# Designing a minibinder against PatD

A phenylalanine, the only aromatic residue at the site, sits among leucines, threonines and arginines on a largely helical face of the heterocyst frequency control protein PatD from Gloeothece.

Target sequence: MLPKSVRQAYHSLLKTLLILQQHLEAKEPDVTGLQAIFEEIEQIFAAKILPLTSLEAPLELPERWQSIQTEIHRDWRLLRTDFLFWRTSSQRATAKTRLTLLKSRLARLIDYCQILDGEDKNTGVD

Starting binder, 93 residues: SRRRERRLEEALDYINEVRRILARFDDDLDELIRRFKEDVESIERDFEEMFEELMRNENVSDELLEALLEAMKEVLDEIRRRLREYRRRRRRR

Computed backbone of the complex, before any changes:
């Protein structure tokens, strides 16, 4: 069963990821606006997500949830890299490919966060 | 420039470390380690493509280049952490 603070942290992350997804689907994505959203996500990770895995007082979560958290952390760091790579692309075909990868990885990250959010609902019904 | 040249050498060092990690995987892997290896292979390809773009696009700002190198290092640190965790679990059981 996930603690309330863990559920709230991933809910905050999920909401911001959905906003990012909407901005990436825009006809002409605004790089400055996207950068601001990425910075907000970084703040959520620093303030709410990373403390959940502190070496000094790690939360004792079942291995299933620990594995999902690991995937979320990995996908977030790769998503940051995807965004930076997209920004550096000098060729139209490369930029299009990187944008497609960025959207795909974001969808996967959202799926993982929804699993943790859905566990909260399942636990609440339990 | 000298600073750009040092940053590109740093990026190449990160790529070479990923290659060394990949070389350490056994041929006979369980499913969990296989999935991790596939992730690292994808990361190597992404790092190589990023390096090639950096060589091609000399107009990348110093700020963007530094952010890319920081992001690459953070990904590599995560790989190191996951590798330690997988080895710890195998030793325990």
């Amino acid at each position: 069963m996930l603690p309330k603070s863990v559920r709230q942290a991933y809910h905050s992350l999920l909401k911001t990821l959905l906003i990012l997804q909407q901005h990436l689907e825009a006809k002409e994505p605004d790089v400055t606006g996207l950068q601001a959203i990425f910075e907000e996500i970084e703040q959520i990770f620093a303030a709410k997500i990373l403390p959940l895995t502190s070496l000094e007082a790690p939360l004792e979560l079942p291995e299933r949830w620990q594995s999902i958290q690991t995937e979320i952390h990995r996908d977030w760091r790769l998503l940051r890299t995807d965004f930076l790579f997209w920004r550096t692309s000098s060729q139209r075909a490369t930029a299009k490919t990187r944008l497609t990868l960025l959207k795909s990885r974001l969808a996967r990250l959202i799926d993982y966060c929804q699993i943790l959010d859905g566990e909260d609902k399942n636990t609440g019904v339990d | 420039s000298r600073r750009r040249e040092r940053r590109l050498e740093e990026a190449l060092d990160y790529i070479n470390e990923v290659r060394r990690i990949l070389a350490r995987f056994d041929d006979d892997l369980d499913e969990l380690i296989r999935r991790f290896k596939e992730d690292v292979e994808s990361i190597e390809r992404d790092f190589e493509e990023m390096f090639e773009e950096l060589m091609r696009n000399e107009n990348v700002s110093d700020e963007l280049l530094e952010a890319l190198l920081e992001a690459m290092k953070e990904v590599l640190d995560e790989i190191r952490r996951r590798l330690r965790e997988y080895r710890r679990r195998r030793r325990r059981r």

Nobody has measured binding here: every structure and outcome comes from computer prediction. All changes are in the binder, and each mutant is built on the running best and compared with it. The starting design has no reliable placement on the target.

## p.Glu78Tyr

Does p.Glu78Tyr leave binding intact? Yes, and it is predicted to improve it. The binder now docks, with Tyr78 of its third helix against target Arg74 and Arg77. An aromatic ring can lie along arginine side chains, which may help settle the complex. This becomes the running best.

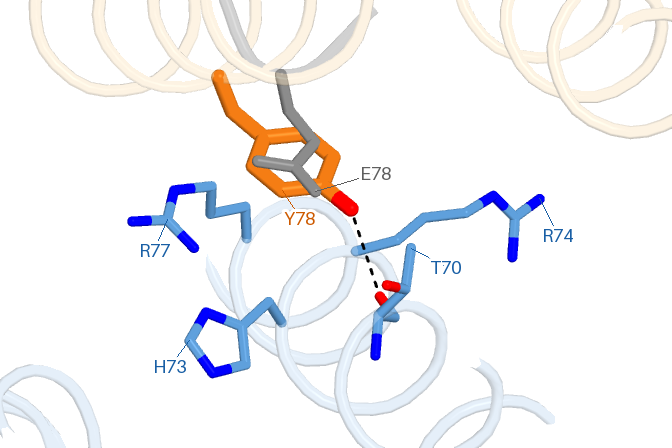
The p.Glu78Tyr site beside target Arg74 and Arg77, with the old side chain gray, the new one orange and target residues blue. In every panel, a dashed line is a polar contact in that particular model; the text goes by what most predictions agree on, which may be fewer bonds.

## p.Ala67Val

How does the p.Ala67Val mutant bind compared with the running best? Far more weakly, the model predicts. Ala67 in helix 3 rests on target Leu84, whereas the mutant has no dependable docking position. Valine branches close to the backbone and may fit this helical contact poorly.

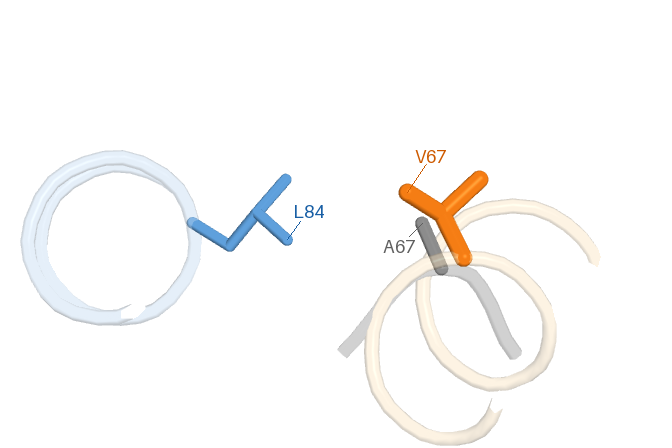
The p.Ala67Val site with target Leu84.

## p.Ile43Asn, p.Val60Ala and p.Leu68Met

Would p.Ile43Asn, p.Val60Ala and p.Leu68Met likely compromise the binder's hold? Yes, severely, according to the prediction. Ile43 in helix 2 touches target Leu78, loop residue Val60 touches target Thr88, and Leu68 in helix 3 meets target Leu84 and Phe85. With all three nonpolar contacts altered, docking becomes uncertain, and no single change can be blamed.

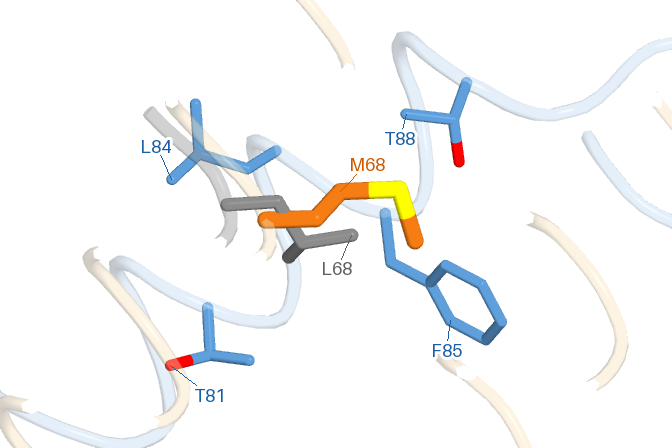
The p.Leu68Met site, overlaid on the earlier complex, with target Leu84 and Phe85.

## p.Glu74Trp and p.Val75Leu

Do p.Glu74Trp and p.Val75Leu leave binding intact? No, they are predicted to impair it. In helix 3, Glu74 forms a salt bridge with target Arg80, and Val75 nestles against target Arg77 and Leu78. The mutant lacks a reliable placement, perhaps through lost charge, added bulk or both.

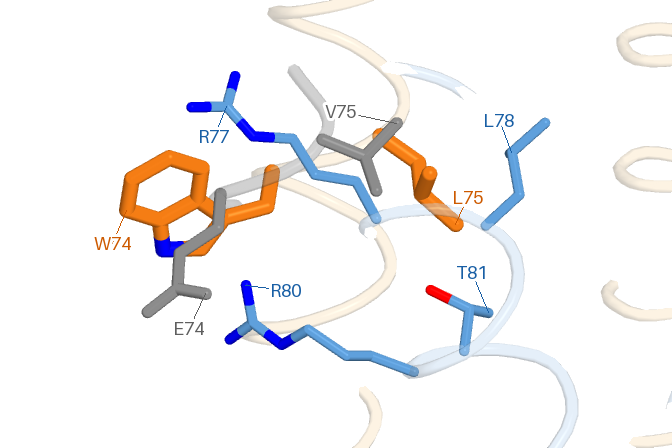
The p.Glu74Trp and p.Val75Leu sites with target Arg77, Leu78 and Arg80.

## p.Asp39Asn

How does the p.Asp39Asn mutant compare? Its predicted binding is much weaker. Asp39 in helix 2 lies against target Arg74 and pairs with its charge; with asparagine, no clear complex emerges. The two side chains have nearly the same shape, so the negative charge probably matters.

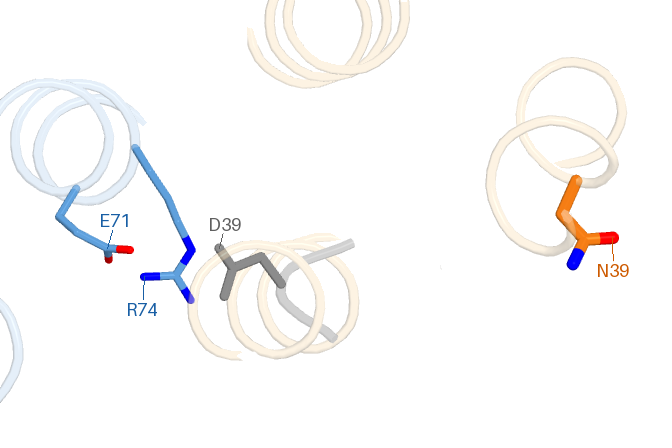
The p.Asp39Asn site, overlaid on the earlier complex, with target Glu71 and Arg74.

## p.Glu5Leu, p.Asp46Tyr and p.Tyr78Asp

Would p.Glu5Leu, p.Asp46Tyr and p.Tyr78Asp likely compromise the hold? Unlikely; the model expects it to tighten. Asp46 in helix 2 has a salt bridge to target Arg105 but sits near the like-charged target Asp82. Tyr46 instead hydrogen-bonds to Asp82 and packs against target Leu78 and Thr81.

Binder Asp78 keeps the contact with target Arg77, gives up Arg74 and hydrogen-bonds to target His73. Position 5 makes no lasting contact either way. The binder shifts, and its Glu53 replaces Glu49 as the partner of target Arg98. Relief of repulsion may contribute, though the changes cannot be separated. All three carry forward.

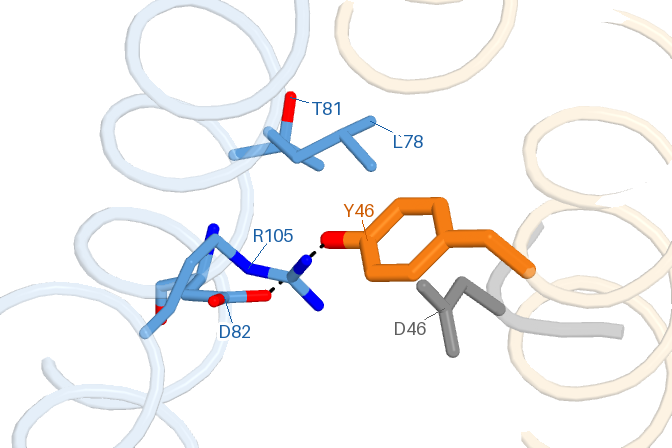
The p.Asp46Tyr site with target Leu78, Thr81, Asp82 and Arg105.

## p.Ala71Thr, p.Asp78Glu and p.Arg88Trp

Do p.Ala71Thr, p.Asp78Glu and p.Arg88Trp, all in helix 3, leave binding intact? No, predicted binding falls. Ala71 only grazes the target, while Thr71 hydrogen-bonds to target Thr81. However, Glu78 trades target His73 and Arg77 for Thr70, and Trp88 loses the arginine's contact with target Leu55. The binder shifts, and the new hydrogen bond apparently fails to offset the losses.

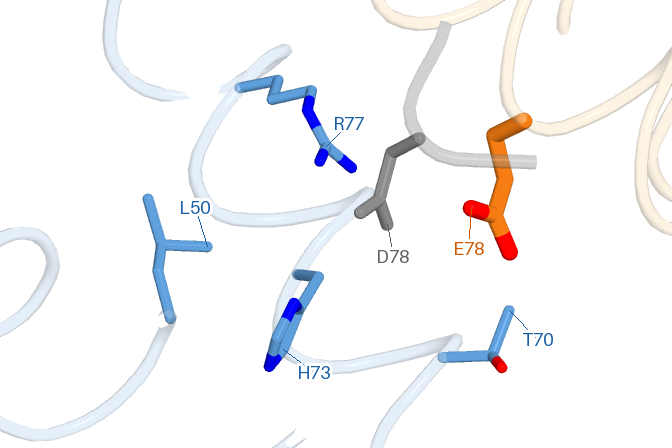
The p.Asp78Glu site with target Thr70, His73 and Arg77.

## p.Glu53Asp

How does the p.Glu53Asp mutant bind? More tightly than the running best, the model predicts. This helix 2 position keeps its salt bridge with target Arg98 and now also touches target Phe85. The shorter side chain may allow a closer fit with the same charge. The change is kept.

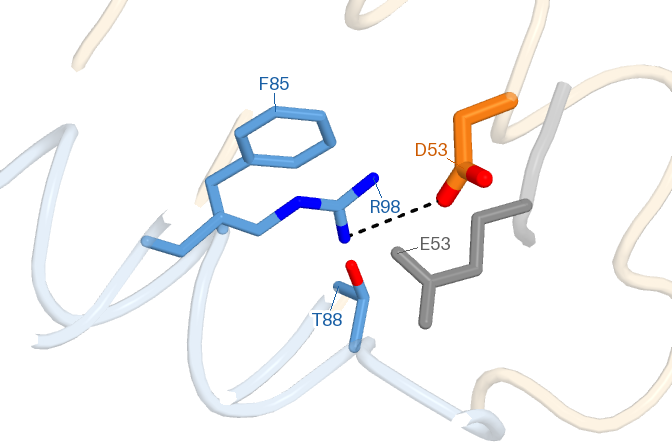
The p.Glu53Asp site, overlaid on the new complex, with target Phe85 and Arg98.

## p.Ile43Thr and p.Met55Lys

Would p.Ile43Thr and p.Met55Lys in helix 2 likely compromise the hold? Yes, the predicted loss is large. Ile43 covers target Leu78, Met55 has no regular partner on the target, and the mutant does not dock convincingly. A smaller, more polar threonine may cover the leucine poorly, although the lysine could also contribute.

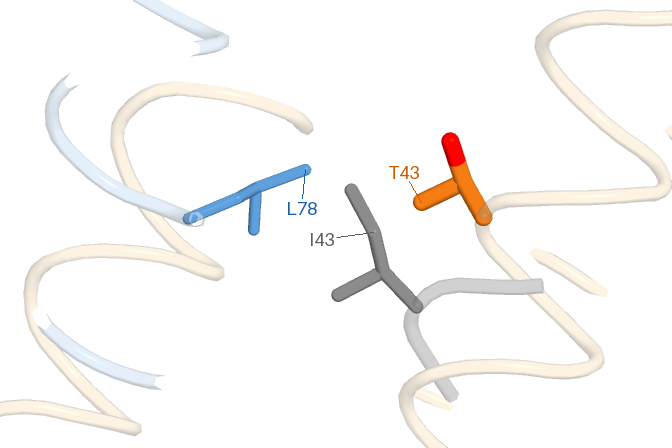
The p.Ile43Thr site with target Leu78.

## p.Ala67Glu

Does p.Ala67Glu leave binding intact? Yes, predicted binding is essentially untouched. Glu67 retains the contact with target Leu84 and adds a salt bridge to target Arg87, while binder Leu64 loses Leu84. This position evidently accepts a longer side chain, so valine's problem may be its branching. Ala67 stays.

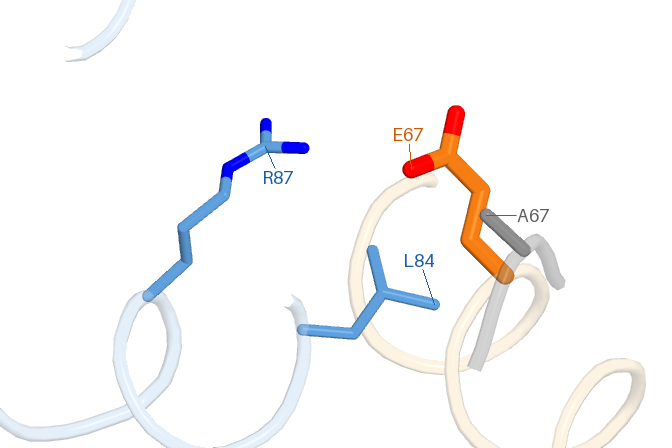
The p.Ala67Glu site with target Leu84 and Arg87.

## p.Leu29Pro and p.Met50Ala

How does the mutant with p.Leu29Pro and p.Met50Ala compare? It is computed to bind more tightly. Loop position 29 stays clear of the target. In helix 2, Met50 touches target Thr81 and Phe85, but Ala50 touches only Phe85.

The binder shifts, bringing its Phe47 onto target Phe85 and its Leu54 onto target Thr88. Binder Asp53 exchanges target Arg98 for a hydrogen bond to Ser90, and Tyr46 loses its hydrogen bond to the side chain of target Asp82. Alanine may make room for this arrangement, though proline could also help. Both changes carry forward.

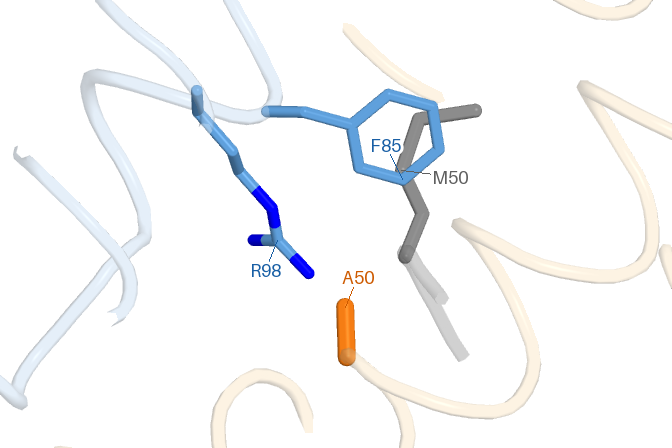
The p.Met50Ala site, overlaid on the new complex, with target Phe85 and Arg98.

## p.Ile43Trp

Would p.Ile43Trp likely compromise the hold? Yes, it is expected to weaken sharply. Isoleucine fits against target Leu78, whereas tryptophan leaves the binder's placement uncertain. Being hydrophobic seems insufficient here; the large ring probably does not fit.

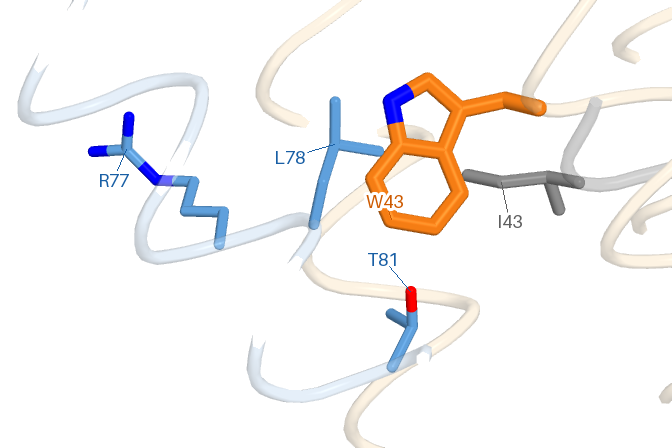
The p.Ile43Trp site, overlaid on the earlier complex, with target Arg77, Leu78 and Thr81.

## p.Leu68Val and p.Ile79Leu

Do p.Leu68Val and p.Ile79Leu in helix 3 leave binding intact? No, predicted binding drops steeply. Leu68 spans target Leu84 and Phe85, Ile79 makes no persistent target contact, and the mutant finds no settled position. Valine may be too short to reach both partners, but its effect is not isolated.

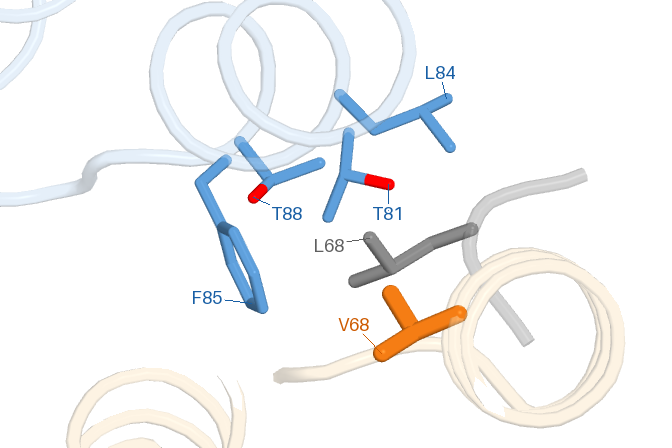
The p.Leu68Val site with target Leu84 and Phe85.

## p.Asp39Glu and p.Glu58Pro

How does the mutant with p.Asp39Glu and p.Glu58Pro bind? Far more weakly than the running best, in the model. Glu39 preserves both the packing and the salt bridge with target Arg74, and loop position 58 has no stable target contact before or after. The contacts do not explain this drop.

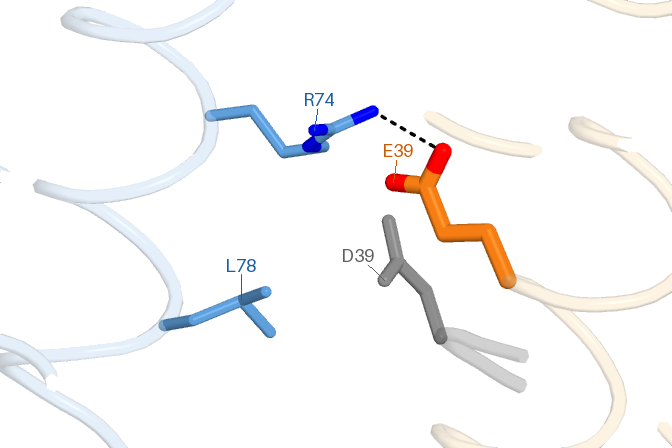
The p.Asp39Glu site with target Arg74 and Leu78.

## p.Glu10Arg

Would p.Glu10Arg likely compromise the hold? Yes, and heavily, the prediction says. Glu10 in helix 1 has no consistent contact with the target, yet reversing its charge leaves no reliable complex. The contacts offer no explanation.

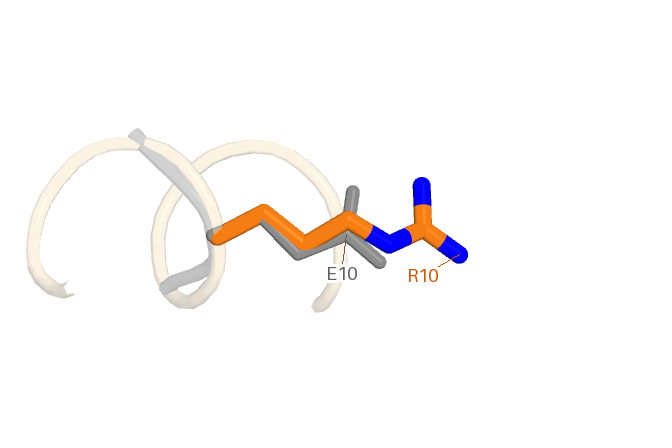
The p.Glu10Arg site, overlaid on the earlier complex, with no target residue close enough to draw.

## p.Ala67Glu with Pro29 and Ala50 in place

Does p.Ala67Glu leave binding intact in this background? Yes, the prediction hardly moves. Glutamate again keeps target Leu84 and pairs with target Arg87. An exposed salt bridge may gain little over contact with water. The running best keeps alanine.

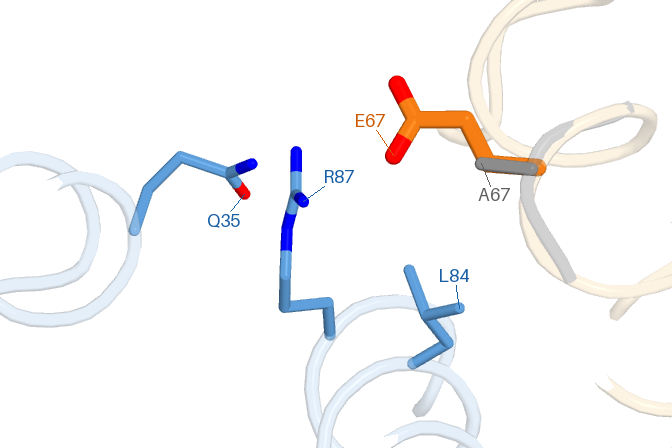
The p.Ala67Glu site with target Gln35, Leu84 and Arg87.

## p.Ile43Arg and p.Val75Ala

How does the mutant with p.Ile43Arg and p.Val75Ala compare? Its modelled binding is much weaker. Ile43 and Val75 both meet target Leu78, with Val75 also touching target Arg77, and the mutant has no trustworthy placement. Lost packing, or a positive charge near the target's arginines, could be responsible.

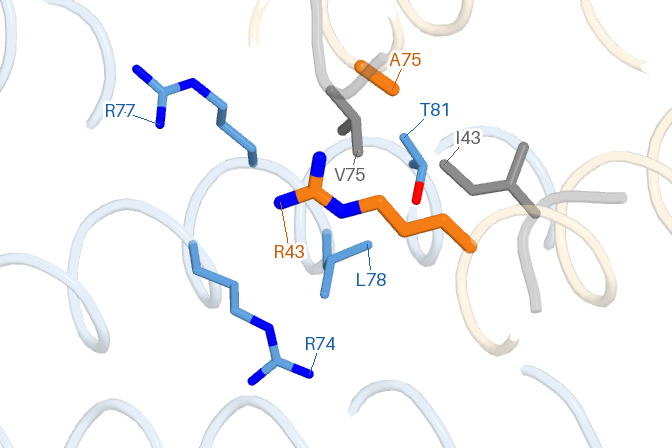
The p.Ile43Arg and p.Val75Ala sites, overlaid on the earlier complex, with target Arg74, Arg77 and Leu78.

## p.Tyr86Leu

Would p.Tyr86Leu likely compromise the hold? Yes, a large loss is predicted. Neither side chain at this helix 3 position stays in contact with the target. Elsewhere, binder Phe47 loses target Phe85, while binder Tyr46 regains a hydrogen bond to target Asp82. The effect appears indirect, and its size is unexplained.

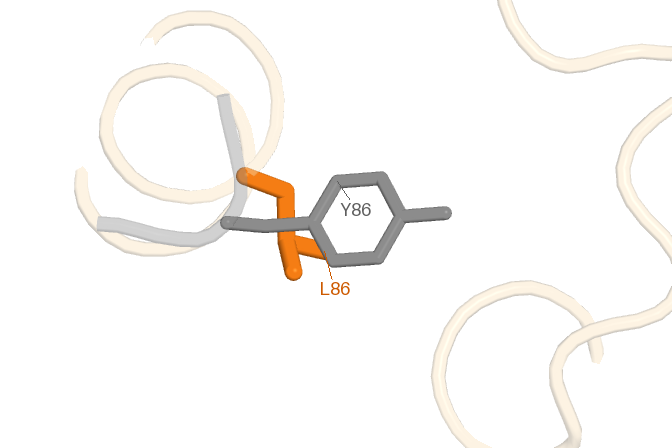
The p.Tyr86Leu site, with no target residue close enough to draw.

## What PatD wants from a binder

The best design overall carries p.Glu5Leu, p.Leu29Pro, p.Asp46Tyr, p.Met50Ala, p.Glu53Asp and p.Glu78Asp. Its interface is modelled with confidence, and its predicted binding is far better than the start's.

Final binder: SRRRLRRLEEALDYINEVRRILARFDDDPDELIRRFKEDVESIERYFEEAFEDLMRNENVSDELLEALLEAMKEVLDDIRRRLREYRRRRRRR

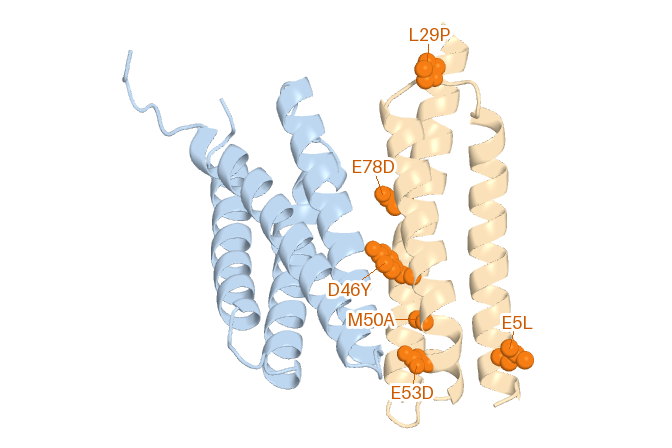
The final complex, with the target pale blue, the binder pale orange and side chains that differ from the start as orange spheres.

The predictions favor a closely fitted nonpolar center, built from helices 2 and 3. Target Phe85 is surrounded by binder Tyr46, Phe47, Ala50, Leu68 and Met72, combining aromatic and aliphatic side chains with a small one at position 50. Target Leu78 takes the medium-sized, branched Ile43 and Val75. Binder Ala67 and Leu68 cover target Leu84, while Leu54, Val60 and Leu64 gather around target Thr88.

Around this center, the predictions favor complementary charges. Binder Asp39, Glu74 and Asp78 pair with target Arg74, Arg80 and Arg77 respectively, and binder Arg35 pairs with target Glu71. At position 53, aspartate is preferred to glutamate, and it ends up hydrogen-bonded to target Ser90.

The predictions argue against neutralizing Asp39, placing valine at 67 or placing tryptophan at 43. Every mutant that alters Ile43, Leu68 or Val75 fares worse, though most carry other changes too. An extra salt bridge at 67 brings no clear gain, and even binder Glu10 and Tyr86, outside the interface, cannot be assumed free to change.